Side-chain swaps in a minibinder against a halobacterial metal-dependent transcriptional regulator

Target, a metal-dependent transcriptional regulator from Halobacteria (possibly one domain of it): MSGAAQYLLAVYILDHRDDEPVRTSDVADTLDRSPGTVTETFQRLDADGLVEYEAYEGVTLTDAGRERATELHEAYVALSWFFRRVLELDDYEAEAMELAGLVSPDVAERLADTLLAETDAPSPADSESASEGSDEERR

Starting binder, 64 residues: VKKKKEKRRKRLEFIKRIFSKIKKIVEELIKKNKNGGDDEEDKEFLFLLSILMKKLMKYFEKNA

Backbone model:
């Protein structure tokens, strides 16, 4: 059930406000899925206890759903960083979201640790500065 | 114009270093697996690294 992971991750990423349900249409747009498919998946996740789905309101993560989504988000962050900074993919969020659902959190964390070691190894903050230096500076 | 060329060259050098490091890690994991290691995590990591190497190869093809 790799599709369910992407839905949990999307809800986690879109959840910006306390107690505000994430709209089905926003998830459909994020994942490029039909609203009907999103609704069916949320109904299944609700039955599994991972979300609370309310027709016309949207979806919220349960404690169990949030725990799983947090792990998926760690993988997503590492993959998104790689696709954005290294490959400069325009569609880096979609690419990262696809792969985050396919690998375990432990493997994704291992990748993140490996890639951070390659970006001026001992200084992640310096890596952030180097990234800024790649942008045009006007003086 | 010149700043854009220099930025592209520096990014390509960075990507080549990342590719080289990933290739080295893949080779080390293959050796570890050959020496009797059947680590499920190592197999998943190899799978992820192979996908990333394919995406890097596409990047080089488009930027050649």
């Amino acid at each position: 059930m790799s599709g369910a992971a992407q839905y949990l991750l999307a809800v986690y990423i879109l959840d910006h406000r306390d107690d505000e349900p994430v709209r089905t249409s926003d998830v459909a747009d994020t994942l490029d899925r039909s609203p009907g498919t999103v609704t069916e998946t949320f109904q299944r996740l609700d039955a599994d206890g991972l979300v609370e789905y309310e027709a016309y309101e949207g979806v919220t993560l349960t404690d169990a759903g949030r725990e799983r989504a947090t792990e998926l988000h760690e993988a997503y962050v590492a993959l998104s960083w790689f696709f954005r900074r290294v490959l400069e993919l325009d569609d880096y969020e979609a690419e990262a979201m696809e792969l985050a659902g396919l690998v375990s959190p432990d493997v994704a964390e291992r990748l993140a640790d490996t890639l951070l070691a390659e970006t001026d190894a001992p200084s992640p903050a310096d890596s952030e500065s180097a990234s800024e230096g790649s942008d045009e500076e006007r003086r | 114009v010149k700043k854009k060329k220099e930025k592209r060259r520096k990014r390509l050098e960075f990507i080549k270093r990342i590719f080289s490091k990933i290739k080295k890690i893949v080779e080390e994991l293959i050796k570890k697996n050959k020496n009797g290691g059947d680590d499920e995590e190592d197999k998943e990591f190899l799978f992820l690294l192979s996908i990333l190497m394919k995406k890097l190869m596409k990047y080089f093809e488009k930027n050649a």

The site is a largely hydrophobic helical surface of the target, running from Leu79 to Leu115, with adjoining loops that extend to Asp126. All structures and binding effects described here are inferred by computation, not observed. Each design is built on and compared with the baseline, the best binder up to that point. Swapped residues always belong to the binder, and the residues they touch belong to the target.

Design 1. Phe45→Ile alters the binder's second helix. The starting binder has no reliable placement on the target, so Phe45 has no assignable partners. The variant is predicted to bind more weakly and is set aside. It too lacks a reliable placement, leaving no contacts to explain the result.

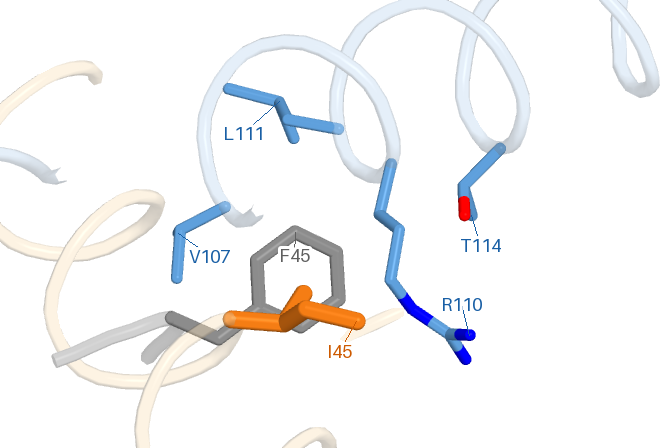
Phe45→Ile near target Val107, Arg110, Leu111 and Thr114, with the old side chain gray, the new one orange and target residues blue. Dashes in these pictures mark polar contacts in a single prediction; a bond that most other predictions lack is treated as absent in the text.

Design 2. Glu41→Ser, Asp42→His and Leu52→Phe replace second-helix residues whose contacts are likewise undefined. With these swaps, the binder is expected to hold the target more loosely, and none is kept. Its position remains uncertain, and no single swap can be blamed.

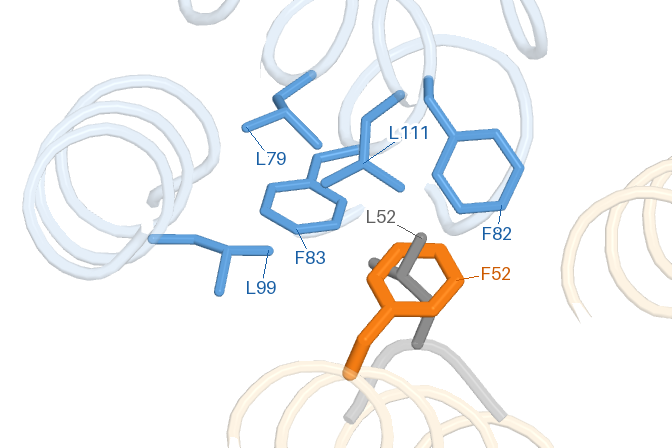
Leu52→Phe near target Leu79, Phe82, Phe83, Leu99 and Leu111.

Design 3. Tyr59→Gln replaces an aromatic residue late in the second helix, again without known partners. The swap is predicted to help binding and enters the baseline. The binder now takes a definite position, with Gln59 hydrogen-bonded to the backbone of target Leu87. A flexible amide may suit this edge of the site better than a bulky ring.

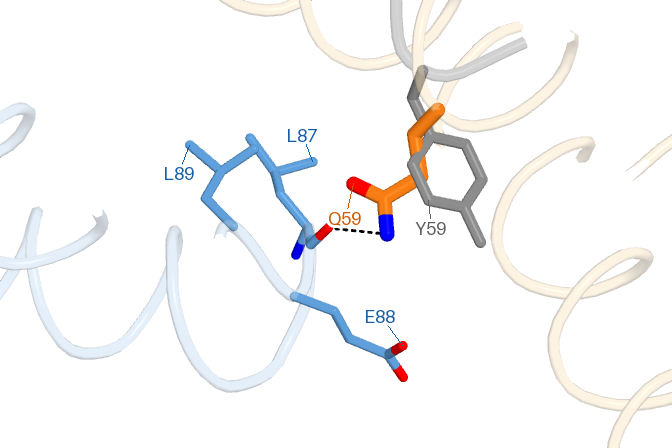
Tyr59→Gln near target Leu87, Glu88 and Leu89.

Design 4. Arg17→Lys changes a first-helix residue that grazes target Glu118, and Leu48→Thr a second-helix residue that rests on target Leu79 and Leu111. Together they impair predicted binding and are dropped. The placement becomes uncertain again. A small polar residue facing leucines is a plausible cause, although the swaps are not separated.

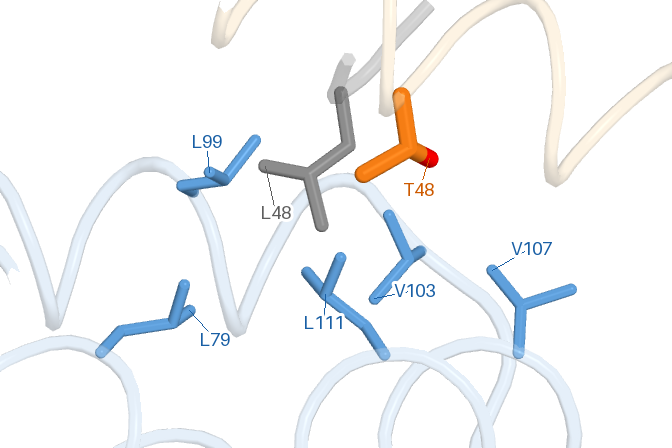
Leu48→Thr near target Leu79, Leu99, Val103, Val107 and Leu111.

Design 5. Ile15→Leu and Ile25→His replace first-helix residues that only brush target Val86 and Thr114, respectively. The computed verdict is improved binding, and both are carried forward. Leu15 packs against Leu87 and His25 against Thr114. Firmer contact at separate points along the helix may account for the gain, with neither swap singled out.

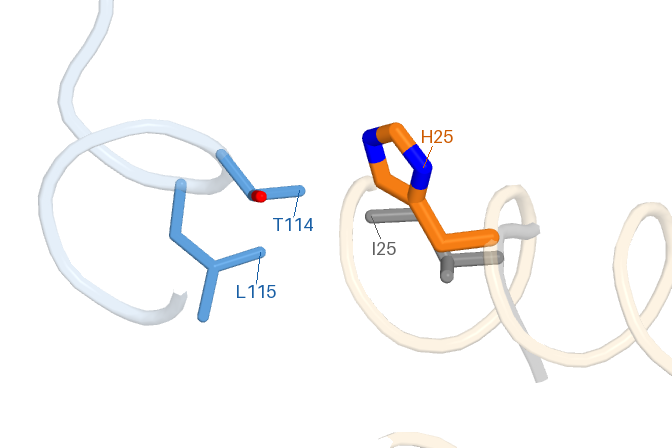
Ile25→His near target Thr114 and Leu115.

Design 6. Phe45→Leu removes a ring that now lies against target Val107, Arg110, Leu111 and Thr114. In the model this seems to hurt binding severely, so Phe45 stays. No dependable placement survives. Leucine is hydrophobic too, which suggests that this position also requires a particular reach or shape.

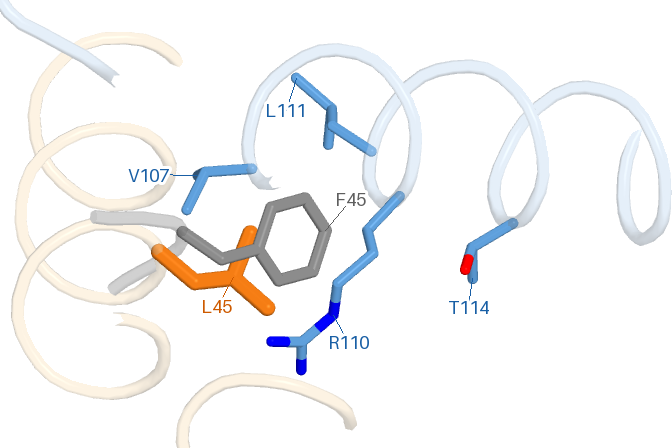
Phe45→Leu near target Val107, Arg110, Leu111 and Thr114.

Design 7. Ile51→Ala shortens a second-helix side chain that touches target Leu99. The variant is predicted to bind about as strongly as the baseline, which is unchanged. Ala51 still meets Leu99, and binder Arg11 gains a hydrogen bond to the backbone of target Val86. The extra bulk of isoleucine appears dispensable.

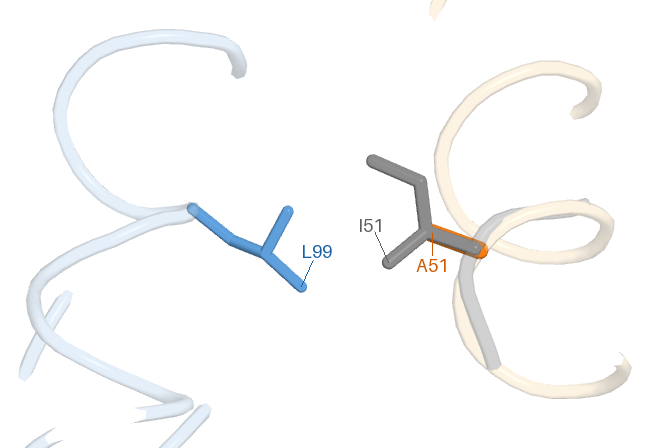
Ile51→Ala near target Leu99, with the two binders superimposed.

Design 8. Glu44→Asn changes a second-helix residue that hydrogen-bonds to the backbone of target Ser104 and lies against Val107. With asparagine in place, the binder is expected to hold the target more tightly, and it becomes the baseline. Asn44 keeps those contacts, adds a hydrogen bond to the Leu102 backbone and packs on Val103, as does binder Phe47. Unlike a carboxylate, an amide can donate as well as accept hydrogen bonds, which probably suits this stretch of backbone.

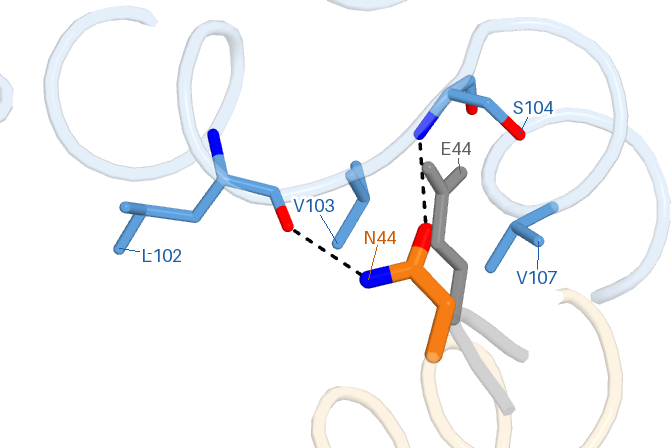
Glu44→Asn near target Leu102, Val103, Ser104 and Val107.

Design 9. Lys5→Glu, Asn44→Gln and Phe45→Leu are combined. Lys5 has no steady partner, Asn44 bonds to the backbone of target Leu102 and Ser104, and Phe45 covers the patch around target Leu111. The set is predicted to hinder binding greatly and is discarded. The binder loses its defined position, as it does with Phe45→Leu alone, so little can be concluded about the other swaps.

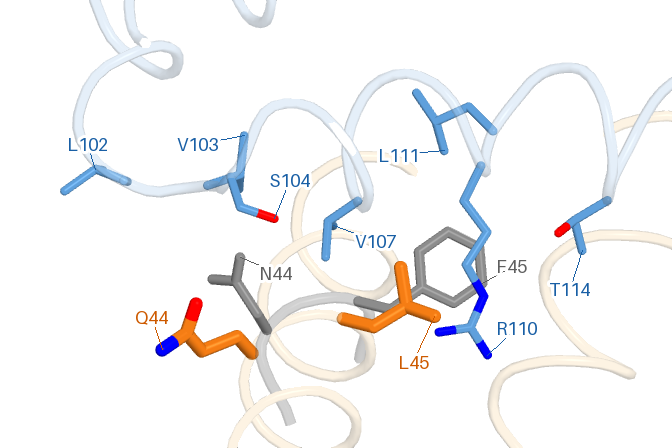
Asn44→Gln and Phe45→Leu in an overlay with target Leu102, Ser104, Val107, Arg110 and Leu111.

Design 10. Phe14→Thr, Ile18→Tyr and Leu48→Ile span both helices. Phe14 rests on target Val86, Ile18 on Leu115, and Leu48 on Leu79, Val103, Val107 and Leu111. Introduced together, they improve predicted binding and are all retained. Thr14 only skims Val86, while Tyr18 lies against Trp81, Phe82 and Val86. Ile48 contacts Leu99, Leu102, Val103 and Leu111.

Nearby, binder Leu15 picks up Val86, Asn44 packs on Ser104, and Leu52 reaches Leu79. Binder Lys21 and Ile22 leave Leu115, and Phe45 leaves Thr114. Moving the ring one helical turn may match it better to the target's aromatic residues, but the credit belongs to the whole set.

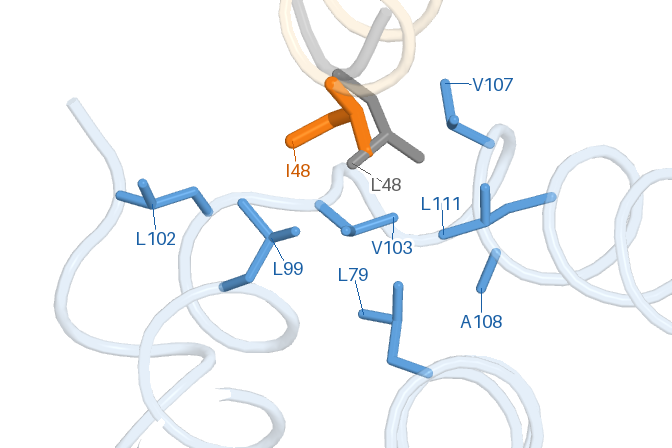
Leu48→Ile near target Leu79, Leu99, Leu102, Val103, Val107 and Leu111.

Design 11. Lys55→Met replaces a second-helix residue that lies along target Phe83 and Leu87 and forms a salt bridge with Glu95. The computed verdict is essentially unchanged binding, and lysine stays. Met55 keeps the packing without the salt bridge. Either the charge pair contributes little or a more hydrophobic chain compensates for it.

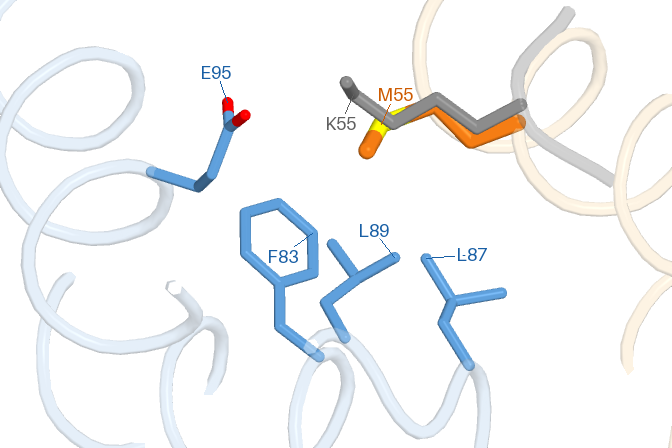
Lys55→Met near target Phe83, Leu87, Leu89 and Glu95.

Design 12. Leu15→Phe, Lys21→Glu and Glu41→Asp come together. Leu15 touches target Val86, Lys21 packs on Thr114 and bonds to its backbone, and Glu41 sits against the like-charged Asp106. In the model the combination seems to hurt binding, and it is not adopted. The binder shifts, with Phe15 contacting Trp81, Phe82, Val86 and Glu118. Glu21 has no steady partner, and Asp41 touches Val107 while remaining near Asp106.

Binder Arg8 takes over contacts with target Leu87 and Glu88 from Arg11, and Tyr18 loses Trp81. Competition between the rings or loss of the Lys21 hydrogen bond could explain the decline.

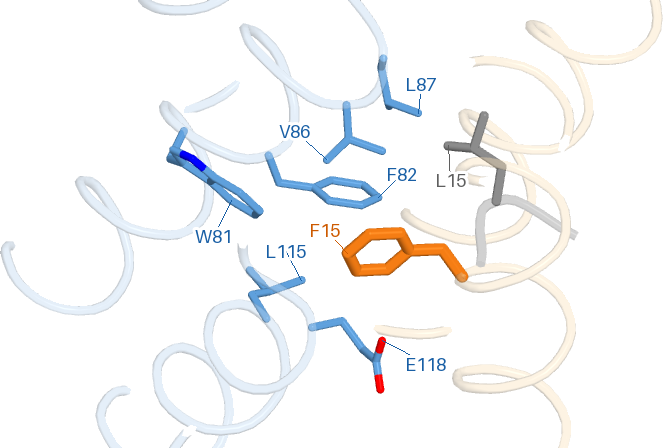
Leu15→Phe near target Trp81, Phe82, Val86, Leu87 and Glu118.

Design 13. Phe45→Met replaces the ring lying on target Val107, Arg110 and Leu111. This binder is predicted to bind about as strongly as the baseline, which keeps phenylalanine. Met45 touches the same residues, so aromaticity appears unnecessary. A long, unbranched chain may span this patch in a way that the shorter, branched leucine and isoleucine cannot.

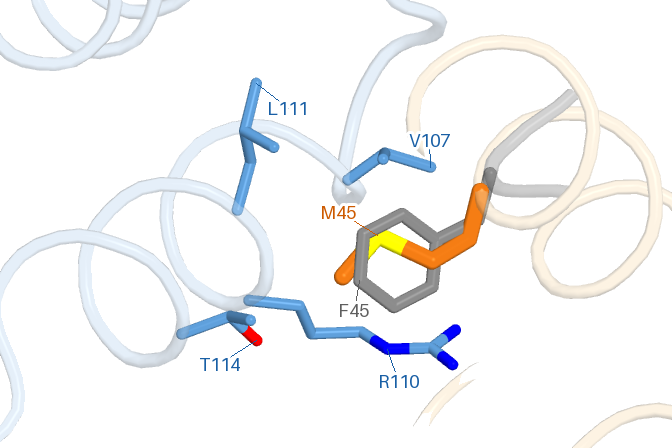
Phe45→Met near target Val107, Arg110, Leu111 and Thr114.

Design 14. Leu56→Thr alters a second-helix residue seated on target Phe82 and Leu87. With threonine there, the binder is expected to hold the target far more loosely, and the swap is rejected. The model no longer places it reliably. Threonine is smaller, more polar and less favorable in a helix, so it probably serves this hydrophobic surface poorly.

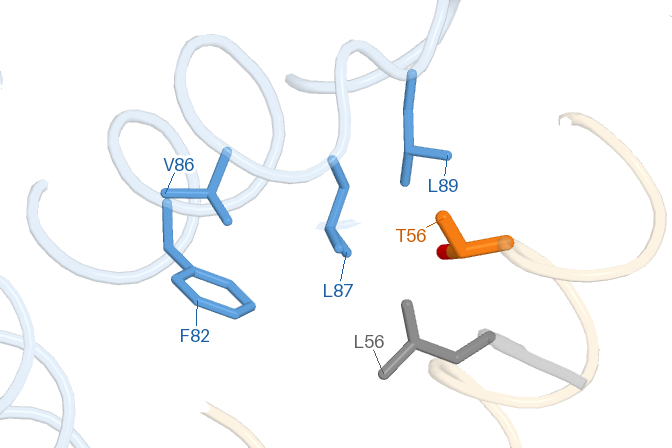
Leu56→Thr near target Phe82, Val86, Leu87 and Leu89.

Design 15. Glu41→Asp shortens the acid beside target Asp106, while Leu56→Thr again replaces the leucine on target Phe82 and Leu87. The pair is predicted to hinder binding greatly, and the baseline stands. The placement is again unresolved. Leu56→Thr suffices to produce such a loss, leaving the effect of Asp41 unclear.

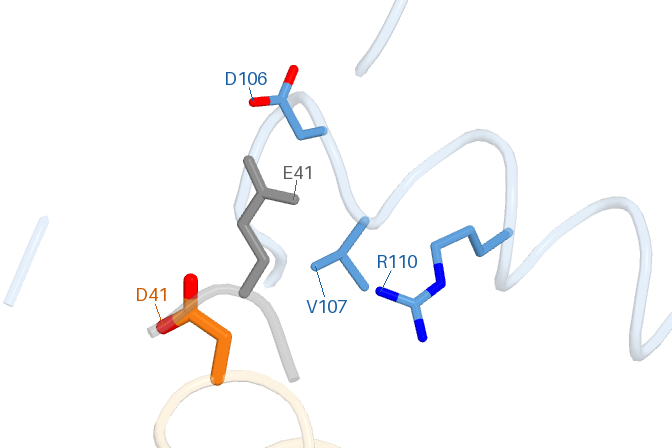
Glu41→Asp in an overlay with target Asp106, Val107 and Arg110.

Design 16. Lys5→Glu, Arg11→Lys and Arg17→Phe all fall in the first helix. Lys5 and Arg17 lack steady partners, whereas Arg11 bonds to the backbone of target Leu87 and packs and pairs with Glu88. Jointly the swaps improve predicted binding, and all enter the baseline. Glu5 makes no steady contact, Lys11 keeps the Glu88 contacts but not the backbone bond, and binder Leu15 loses Val86. Phe17 lies against target Asp120, Ala121 and Pro122. Rings often pack well on proline, making this added surface a likely contributor, though it is not tested alone.

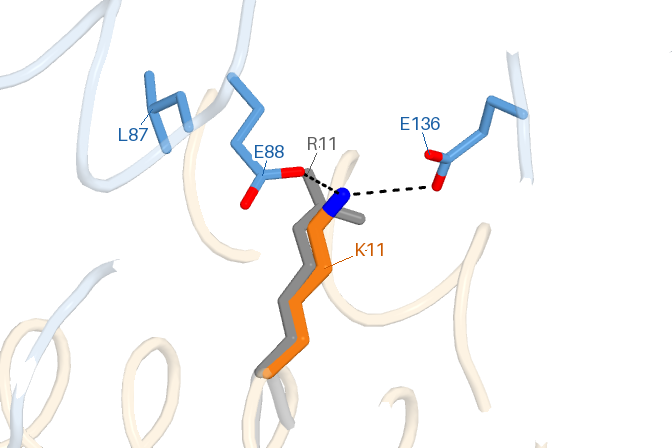
Arg11→Lys near target Leu87, Glu88 and Glu136, with the two binders superimposed.

Design 17. Glu40→Ala, Glu41→Asp and Lys55→Met modify the second helix. Glu40 has no steady partner, Glu41 touches target Asp106 and Val107, and Lys55 meets Phe83, Leu87 and Glu95. The computed verdict is sharply reduced binding, and none is kept. No trustworthy placement remains. Met55 alone is tolerated in an earlier baseline, so suspicion falls on the other swaps or on the combination, but the contacts cannot decide.

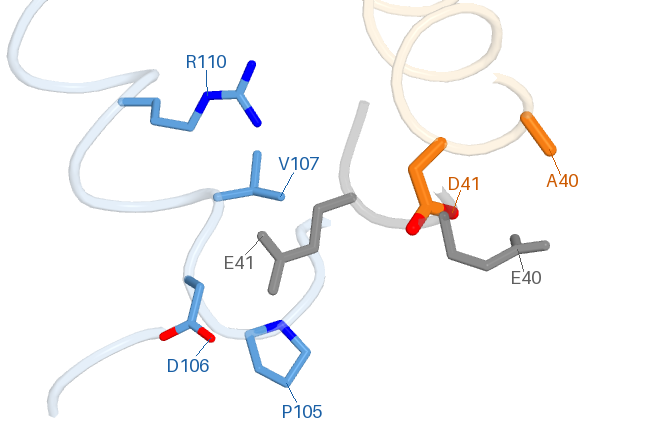
Glu40→Ala and Glu41→Asp in an overlay with target Pro105, Asp106, Val107 and Arg110.

Design 18. Glu13→Arg reverses the charge of a first-helix residue that grazes target Pro122. The swap seems not to matter for predicted binding and is not retained. Arg13 finds no steady partner, consistent with a peripheral position.

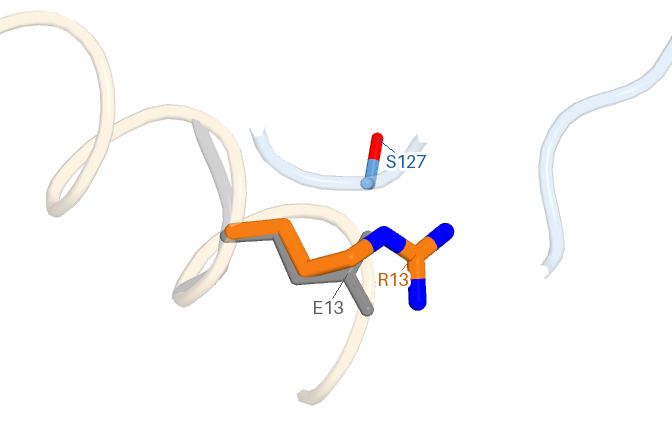
Glu13→Arg near target Ser127, with the two binders superimposed.

Design 19. Lys10→Ala trims a first-helix residue in slight contact with target Asp126. The variant is predicted to bind about as strongly as the baseline, and lysine stays. Ala10 makes no steady contact, suggesting that the fleeting approach of opposite charges adds little.

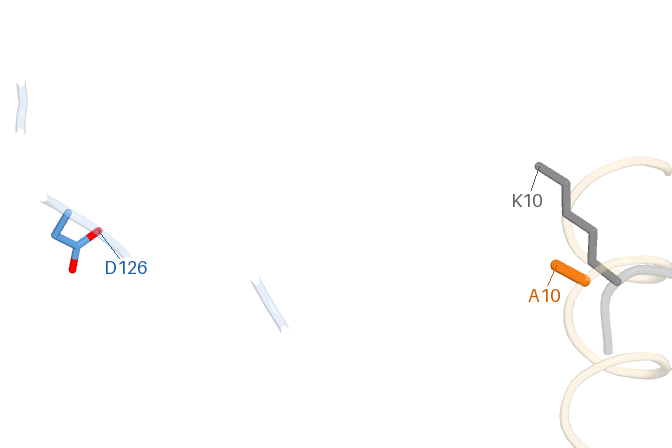
Lys10→Ala near target Asp126.

The best binder overall is design 16, with a confidently modelled interface and far better predicted binding than the start. It carries Lys5→Glu, Arg11→Lys, Phe14→Thr, Ile15→Leu, Arg17→Phe, Ile18→Tyr, Ile25→His, Glu44→Asn, Leu48→Ile and Tyr59→Gln.

Final binder: VKKKEEKRRKKLETLKFYFSKIKKHVEELIKKNKNGGDDEEDKNFLFILSILMKKLMKQFEKNA

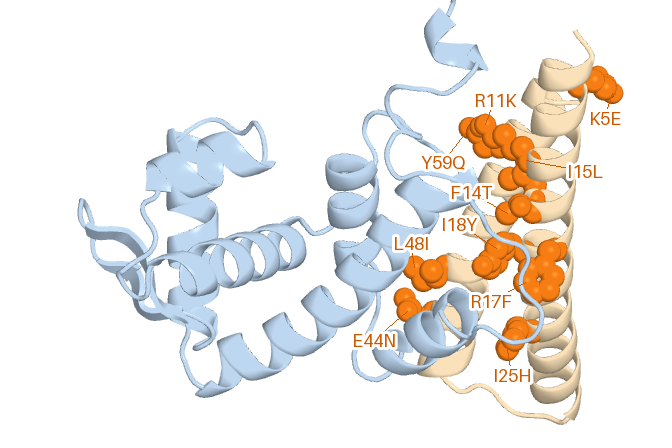
The final complex, with the target pale blue, the binder pale orange and side chains that differ from the start as orange spheres.

For this target, the predictions favor a hydrophobic face along the binder's second helix. Position 45 needs reach across target Val107, Arg110 and Leu111, which phenylalanine or methionine supplies. Binder Ile48 meets the patch around target Leu99 and Val103, Leu52 meets Leu79, Phe82, Phe83 and Leu115, and Leu56 covers Phe82 and Leu87. Amides are favored at either end of this face: Asn44 bonds to target Leu102 and Ser104, and Gln59 finishes packed against Leu87.

On the first helix, the favored combinations place Tyr18 on target Trp81, Phe82 and Val86, and Phe17 on the loop around Pro122. Binder Thr14 and Lys21 bond to the target backbone, the former at Ser123 and the latter at Thr114 and Ala117, while His25 rests on Thr114. Salt bridges join binder Lys11, Asp42 and Lys55 to target Glu88, Arg110 and Glu95, respectively, although the last appears replaceable. Binder positions 10, 13 and 51 tolerate the swaps tried.

The predictions most clearly disfavor leucine at binder position 45 and threonine at 56, with isoleucine at 45 and a return to tyrosine at 59 also unpromising. Thr48, Phe52, Phe15, Glu21 and Asp41 occur only in combinations with weaker predicted binding, so they warrant caution without being individually ruled out.